Researcher: The target is a polyketide cyclase from Pseudoponticoccus marisrubri, possibly just one domain of it, with this sequence: MFLDPNWHFVQRDMLFEIRKYDEVTNGCWRNTQTSVDRVSLELVRSQASIVEVQLRAATVVITALGYEINSTNCAVTVRTEVYAPHRVDASVDGYPITAVFPSLLWEQTAILTGPKRTMSGRVAETHTKHIRKFLIELSQKARELRTTALGTR

The starting design is a 63-residue minibinder: MRELLEAVRKYVRALREAGIISGEITIRREGDTYVVEPDYPELPGRRLRMFIFPIPPSAARRR

Here is the predicted structure of the unmutated complex.
Amino acid sequence: MFLDPNWHFVQRDMLFEIRKYDEVTNGCWRNTQTSVDRVSLELVRSQASIVEVQLRAATVVITALGYEINSTNCAVTVRTEVYAPHRVDASVDGYPITAVFPSLLWEQTAILTGPKRTMSGRVAETHTKHIRKFLIELSQKARELRTTALGTR
Amino acid sequence: MRELLEAVRKYVRALREAGIISGEITIRREGDTYVVEPDYPELPGRRLRMFIFPIPPSAARRR
């Protein structure tokens, strides 16, 4: 019995694309590729494949939005989201159309305040912690499903 | 085949008119699929990929 098919397909396939979304000004998030690289490493360590433009892939979106509070400090909202592929069938002018939409599967948000000089490292660390938490929760959800199925024998 | 692209364009327009997607929308062909990166009203600022598959590639080709 499939209780949540979107997480199930993500766990089964372990295919991810990573997208970066930068809404930070005034240098409060520099070298944003560091977050992408660290998230990629965590996914690969969990036996995931990193792909591009793949309709079966889930999408990890790493985001930061923020600004200087003053000349030395930043406030940055850090977000990590995972979107699952969601299939919809339609028809237009007699042509069958299948569309695959992004559907939000998981998210975490953190708000960081502190020195500009260290903020980029803290953002990258936060993205890393978020994806690790996602991977743990995904594994726990799969284990819970197996336990429920066995318990109903 | 321009008829498949027109069907995709009509589908995208319908989604936009229904408020499911918004913003500037460019349709790109990526192999056998069409890709758009629109805004989503419930996900502002996200331009995530949506894949549109007008017909299976094998069904579109006869020879």

Where do they meet?

Modeller: Mostly along the target's strands. The binder's first helix lies over target Ala90, Val92, Tyr95, Ile97, Ala99 and Phe101. Its third strand pairs with the target backbone at Thr98 and Val100, and the preceding loop forms salt bridges with target Glu17 and Glu81. All structures and binding effects discussed here are computed, not measured. Each design is compared with the best so far, called the reference.

Researcher: What happens with Lys10 to Glu in the helix and Leu43 to Asn in a loop?

Modeller: Predicted affinity is about the same, so the starting design remains the reference. Glu10 still touches target Val92 but loses the lysine's salt bridge to Asp93. Asn43 hydrogen-bonds to target Tyr83, where leucine made a nonpolar contact. Either both replacements matter little or their effects cancel.

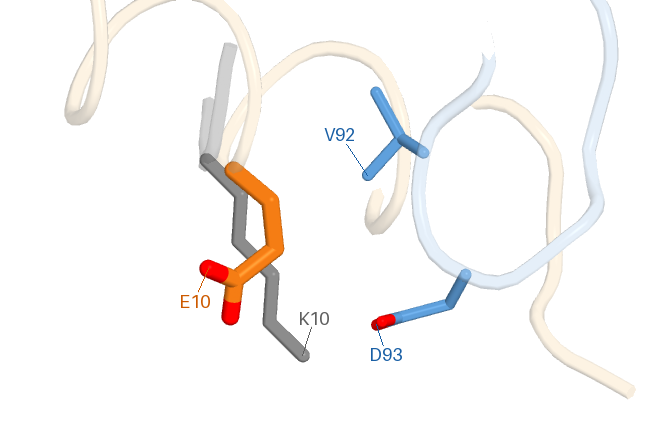
Lys10 to Glu beside target Val92 and Asp93, with the old side chain gray, the new one orange and target residues blue. These views use one predicted model apiece and draw its polar contacts as dashes; the text follows the consensus of the predictions, so the two can differ.

Researcher: And Leu4 to Phe in the helix, with Thr33 to Ile in the second strand?

Modeller: This design outperforms in silico and becomes the reference. Leu4 rested against target Tyr95, and the larger phenylalanine reaches Ile97 too. Thr33 had no lasting contact, whereas isoleucine meets target Leu55. Binder Ala7 also picks up Val92. Burying more nonpolar surface probably helps, though neither replacement can take the credit alone.

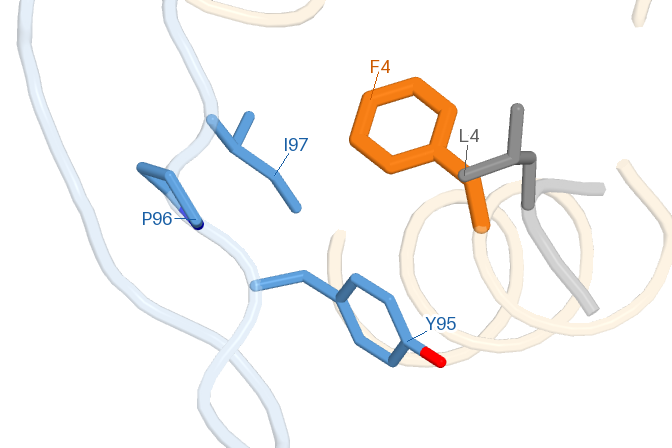
Leu4 to Phe, with target Tyr95, Pro96 and Ile97.

Researcher: What about Phe51 to Arg in the third strand, with Pro57 to Ala in the tail?

Modeller: Predicted affinity decreases sharply. Phe51 sat against target Val53, Gln54, Leu55 and Val100. Arginine keeps the Leu55 contact and the backbone bond to Val100, and adds a salt bridge to Glu17 and a hydrogen bond to the Gln54 backbone, but gives up the other packing. Binder Arg49 also leaves Val53. New contacts from binder Glu37 to Arg19 and Ile55 to Thr98 evidently do not compensate. Neither residue at 57 engages the target, so I suspect the lost ring.

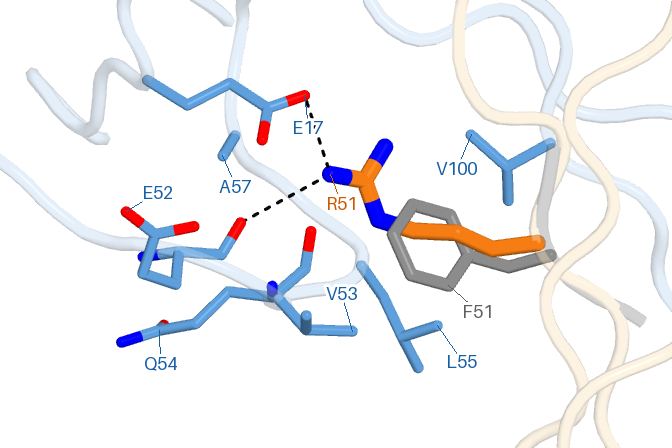
Phe51 to Arg, with target residues including Glu17, Val53, Gln54, Leu55 and Val100.

Researcher: How does Glu3 to Ser in the helix fare, with Phe53 to Trp in the third strand?

Modeller: It is a poorer predicted binder. Glu3 leaned on target Tyr95, which the short serine only grazes. Trp53 keeps the phenylalanine's contacts with target Leu55, Thr98 and Val100, including the backbone bond to Thr98. The bigger ring gains no new partner and may fit less comfortably, but either replacement could be responsible.

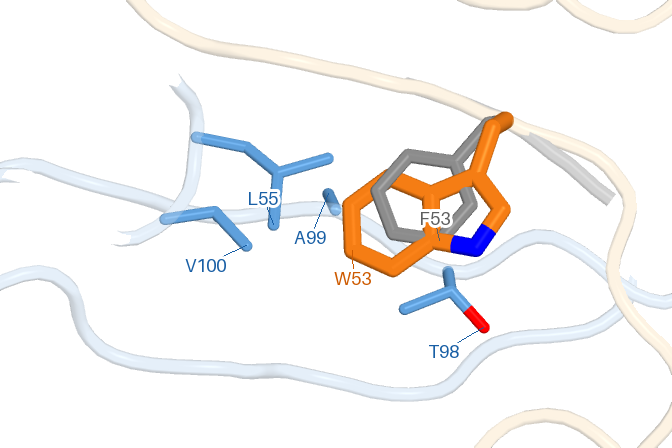
Phe53 to Trp, with target Leu55, Thr98, Ala99 and Val100.

Researcher: Suppose Glu3 to Ser comes with Tyr11 to Phe, also in the helix?

Modeller: The modelled interaction is essentially unchanged. Phe11 covers target Ala90, Val92, Ile97 and Ala99 just as tyrosine did, so the hydroxyl looks dispensable on this nonpolar patch. Here Ser3 both touches and hydrogen-bonds to Tyr95. That casts some suspicion on the tryptophan in the previous design, although the serine sits differently in the two.

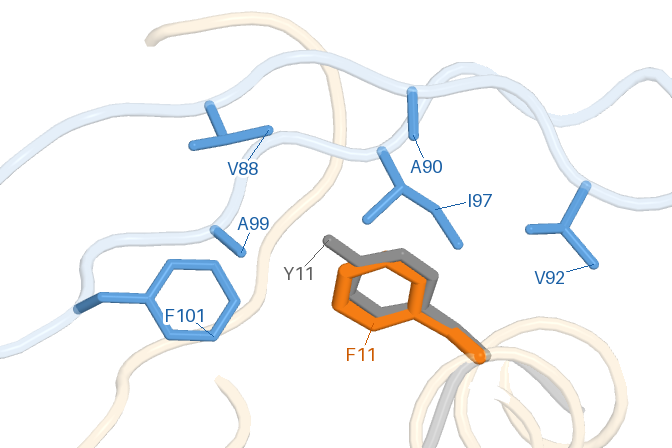
Tyr11 to Phe, with target residues including Ala90, Val92, Ile97 and Ala99.

Researcher: What does Phe51 to Arg do by itself?

Modeller: It underperforms in silico by a wide margin. Arginine again reaches target Glu17 and keeps the backbone pairing, but loses the ring's packing with Val53, Gln54 and Val100, while binder Arg49 loses Val53. This replacement alone is enough for the drop. A flexible, charged side chain probably covers this largely nonpolar surface poorly, and an exposed salt bridge, competing with water, repays little.

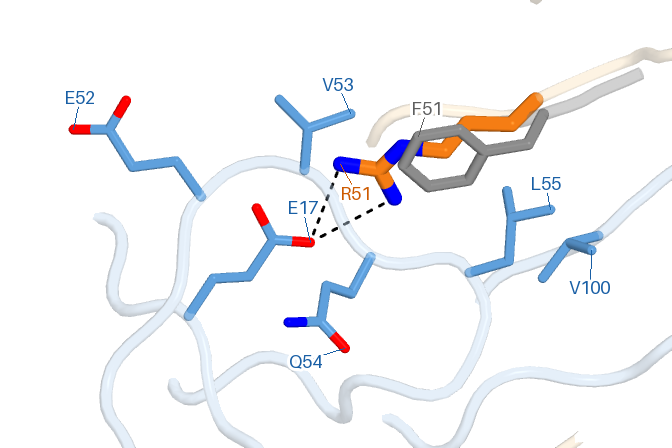
Phe51 to Arg as a single replacement, near target Glu17, Val53, Gln54, Leu55 and Val100.

Researcher: And Ile55 to Thr, just past the binder's third strand?

Modeller: Predicted affinity increases, and this design becomes the reference. Isoleucine only brushed target Arg87, Asp89, Pro96 and Thr98. Thr55 settles against Pro96 with a backbone-to-backbone hydrogen bond, and also bonds to the backbone of Ile97 and Thr98 and to the Thr98 side chain. Threonine keeps a branched shape but offers a hydroxyl, which seems to suit the polar groups along this strand edge and extend the pairing.

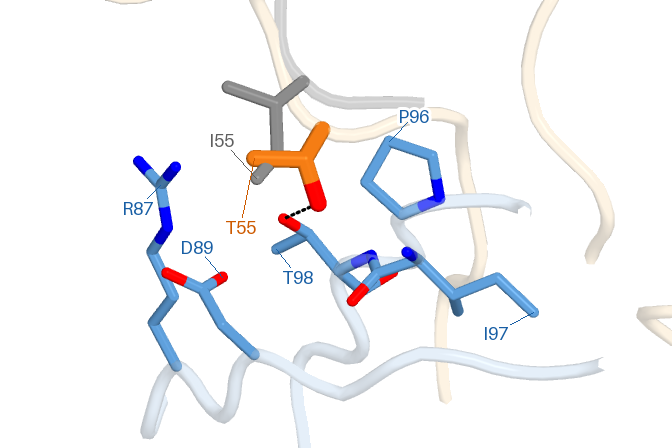
Ile55 to Thr, with target Arg87, Asp89, Pro96, Ile97 and Thr98.

Researcher: With Thr55 in place, what about Phe51 to Arg plus Arg63 to Gln at the binder's end?

Modeller: The modelled interaction gets weaker. Arg51 again trades much of the ring's packing for a salt bridge to target Glu17. Position 63 has no settled contact before or after, so the trade at 51 is the likelier cause.

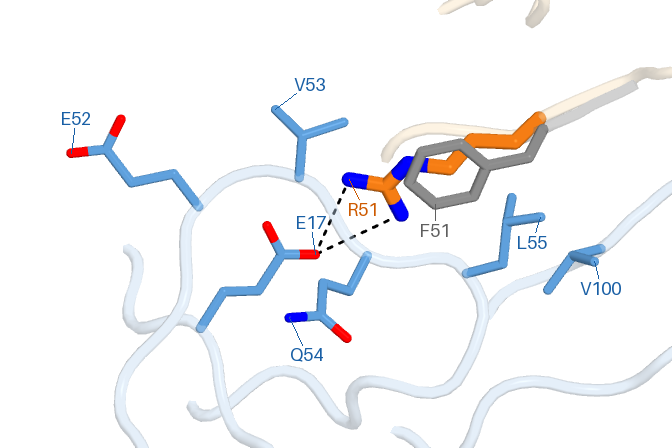
Phe51 to Arg in the design carrying Gln63, near target Glu17, Val53, Leu55 and Val100.

Researcher: And Phe51 to Arg with Pro57 to Ala on this reference?

Modeller: That is a poorer predicted binder. Arg51 bridges to target Glu17 and loses the packing with Val53, as before, and Ala57 stays clear of the target. Binder Arg63 finds a salt bridge with Asp89, which apparently cannot make up the difference.

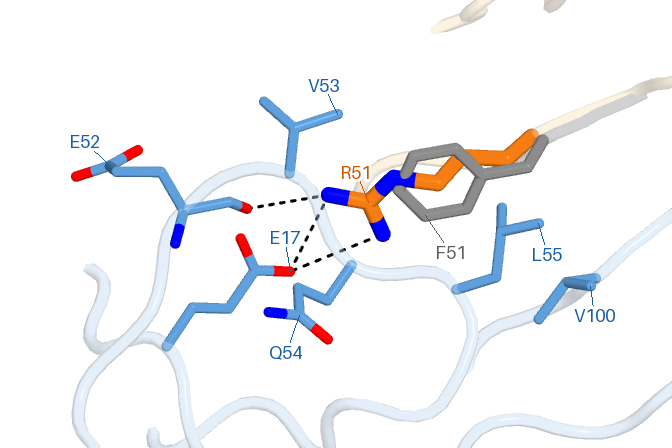
Phe51 to Arg in the design carrying Thr55 and Ala57, near target Glu17, Val53, Leu55 and Val100.

Researcher: What comes of two loop replacements, Gly45 to Arg and Pro56 to Ser?

Modeller: The design performs about equally in silico, so the reference stays. Gly45 skimmed target Tyr21, while arginine forms a salt bridge with Glu23. Ser56 loses proline's faint contact with target Arg87 and Thr98. In the tail, binder Ala59 meets Pro96 and Arg62 meets Asp93. These peripheral contacts may be too exposed or mobile to add much.

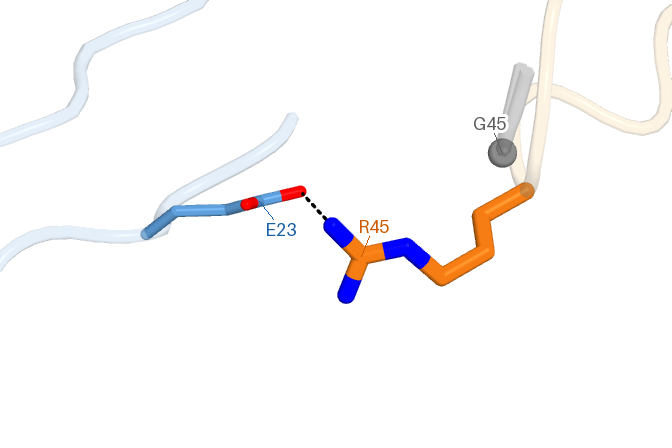
Gly45 to Arg, with target Glu23.

Researcher: What if Phe51 to Arg is the only replacement on the Thr55 reference?

Modeller: Predicted affinity decreases. Arginine keeps target Leu55 and the backbone bond and gains Glu17, but the packing with Val53, Gln54 and Val100 is gone. The penalty is smaller than it was with Ile55, perhaps because Thr55 helps hold the strand.

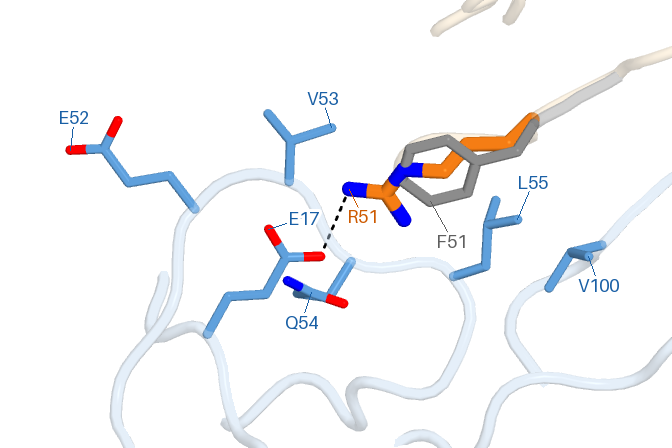
Phe51 to Arg alone on the Thr55 reference, near target Glu17, Val53, Gln54, Leu55 and Val100.

Researcher: And Arg63 to Gln alone?

Modeller: The modelled interaction holds level. Neither side chain has a persistent target contact, which supports blaming Arg51 when the two came together.

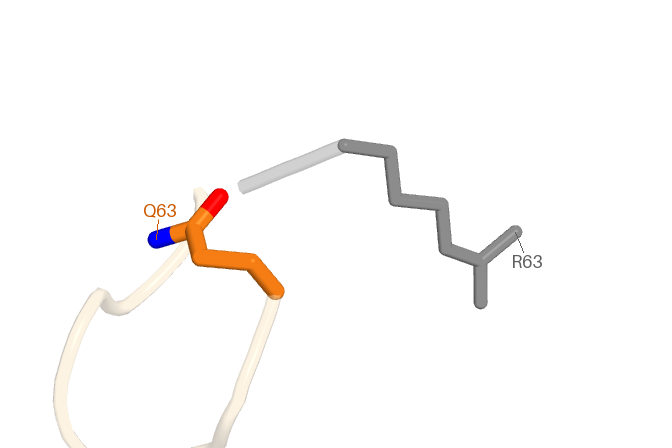
Arg63 to Gln, with the old binder laid onto the new pose and no target residue near enough to draw.

Researcher: How about Gly45 to Arg alone?

Modeller: Predicted affinity hardly moves. Glycine grazed target Tyr21, and arginine only grazes Tyr21 and Glu23. The earlier salt bridge does not recur, suggesting it is easily broken.

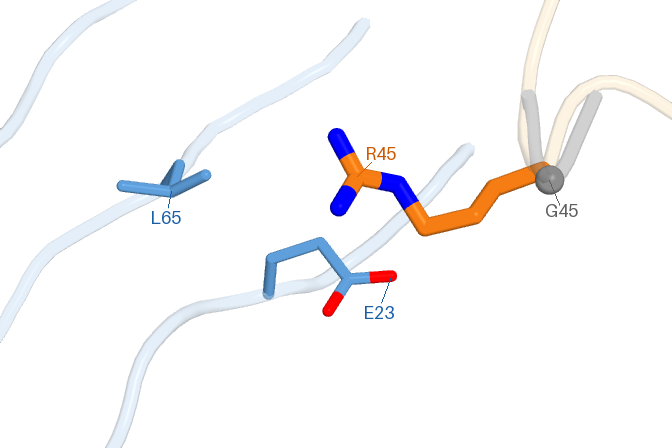
Gly45 to Arg, with target Glu23 and Leu65.

Researcher: What about Phe51 to Ile with Ile52 to Tyr, neighbours in the third strand?

Modeller: It is a far poorer predicted binder. Ile51 retains the backbone bond to target Val100 but none of the ring's packing. Tyr52 rests on target Ala99, where isoleucine made only light contact, and binder Tyr11 gains Phe101. The tyrosine may share the blame, but the lost packing suggests that position 51 needs a ring's reach and breadth as well as nonpolar character.

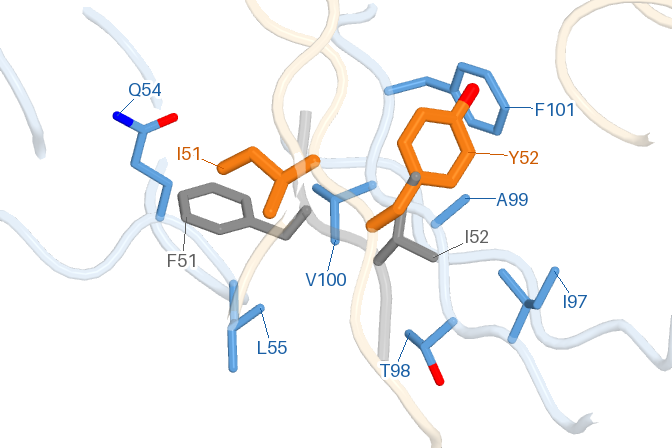
Phe51 to Ile and Ile52 to Tyr, with target Gln54, Leu55 and Ile97 through Phe101.

Researcher: And Leu15 to His in the helix, with Leu43 to Val in the loop?

Modeller: In silico it roughly matches the reference, which stays. Histidine lies against target Phe101 as leucine did, while the shorter Val43 only skims Glu81 and Tyr83, where leucine rested on Tyr83. Binder Arg47 gains a backbone hydrogen bond to Arg19, and binder Tyr11 loses Ile97. Both replaced positions appear to have some latitude.

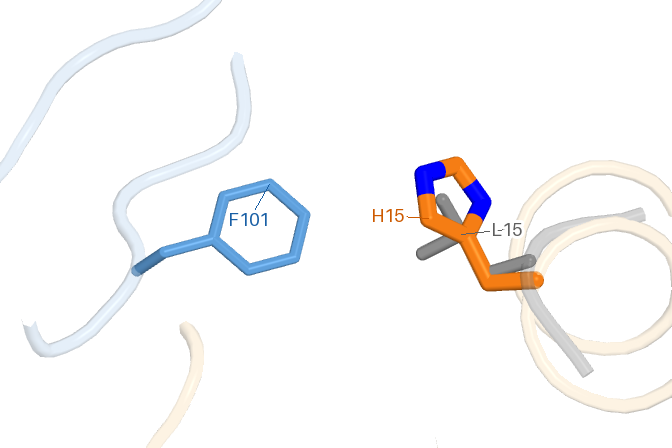
Leu15 to His, with target Phe101.

Researcher: What does Pro57 to Ala do alone?

Modeller: It leaves predicted affinity much as it was. Neither residue holds a contact with the target, again pointing to Arg51 in the designs that combined them.

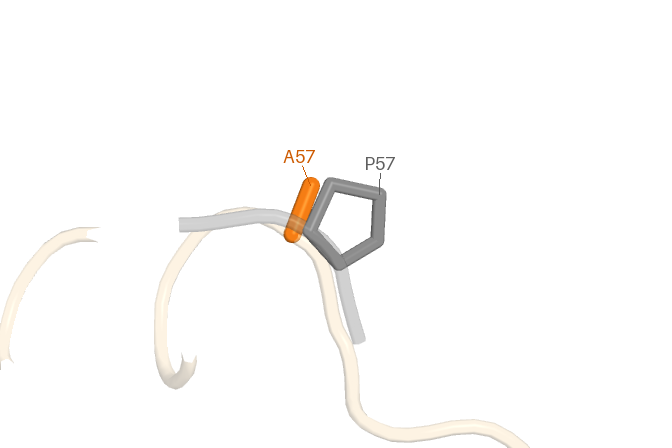
Pro57 to Ala, with no target residue near enough to draw.

Researcher: Which design is best overall?

Modeller: The one carrying Leu4 to Phe, Thr33 to Ile and Ile55 to Thr. It is a better predicted binder than the start, and its interface is modelled with confidence: MREFLEAVRKYVRALREAGIISGEITIRREGDIYVVEPDYPELPGRRLRMFIFPTPPSAARRR

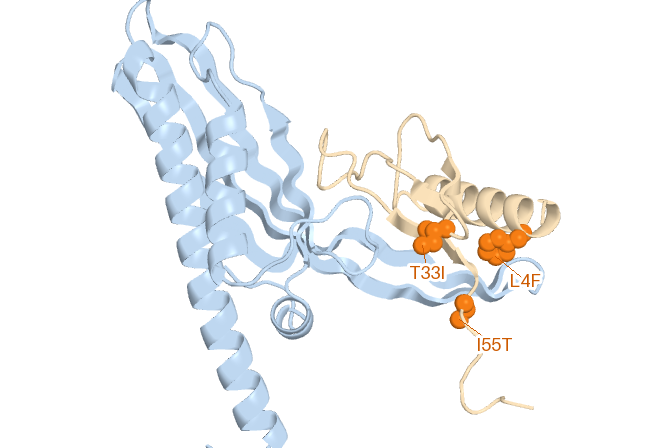
The final complex, with the target pale blue, the binder pale orange and the side chains that differ from the start as orange spheres.

Researcher: So what does this target want from a binder?

Modeller: The predictions favor a strand paired with target Pro96, Thr98 and Val100, flanked by nonpolar packing. On that strand they favor phenylalanine at binder 51 and 53, both against target Leu55 and Val100, followed by threonine at 55 to bond with the strand edge. Phe4 over target Tyr95 and Ile97 and Ile33 against Leu55 are favored as a pair, and either tyrosine or phenylalanine suits binder position 11.

They disfavor giving up the ring at 51, even for a salt bridge. Ile51 with Tyr52, and Trp53 with Ser3, are also combinations to avoid. The replacements seen at binder 10, 15, 43, 45 and in the tail beyond 55 make little predicted difference, and extra salt bridges at the rim bring no clear predicted gain.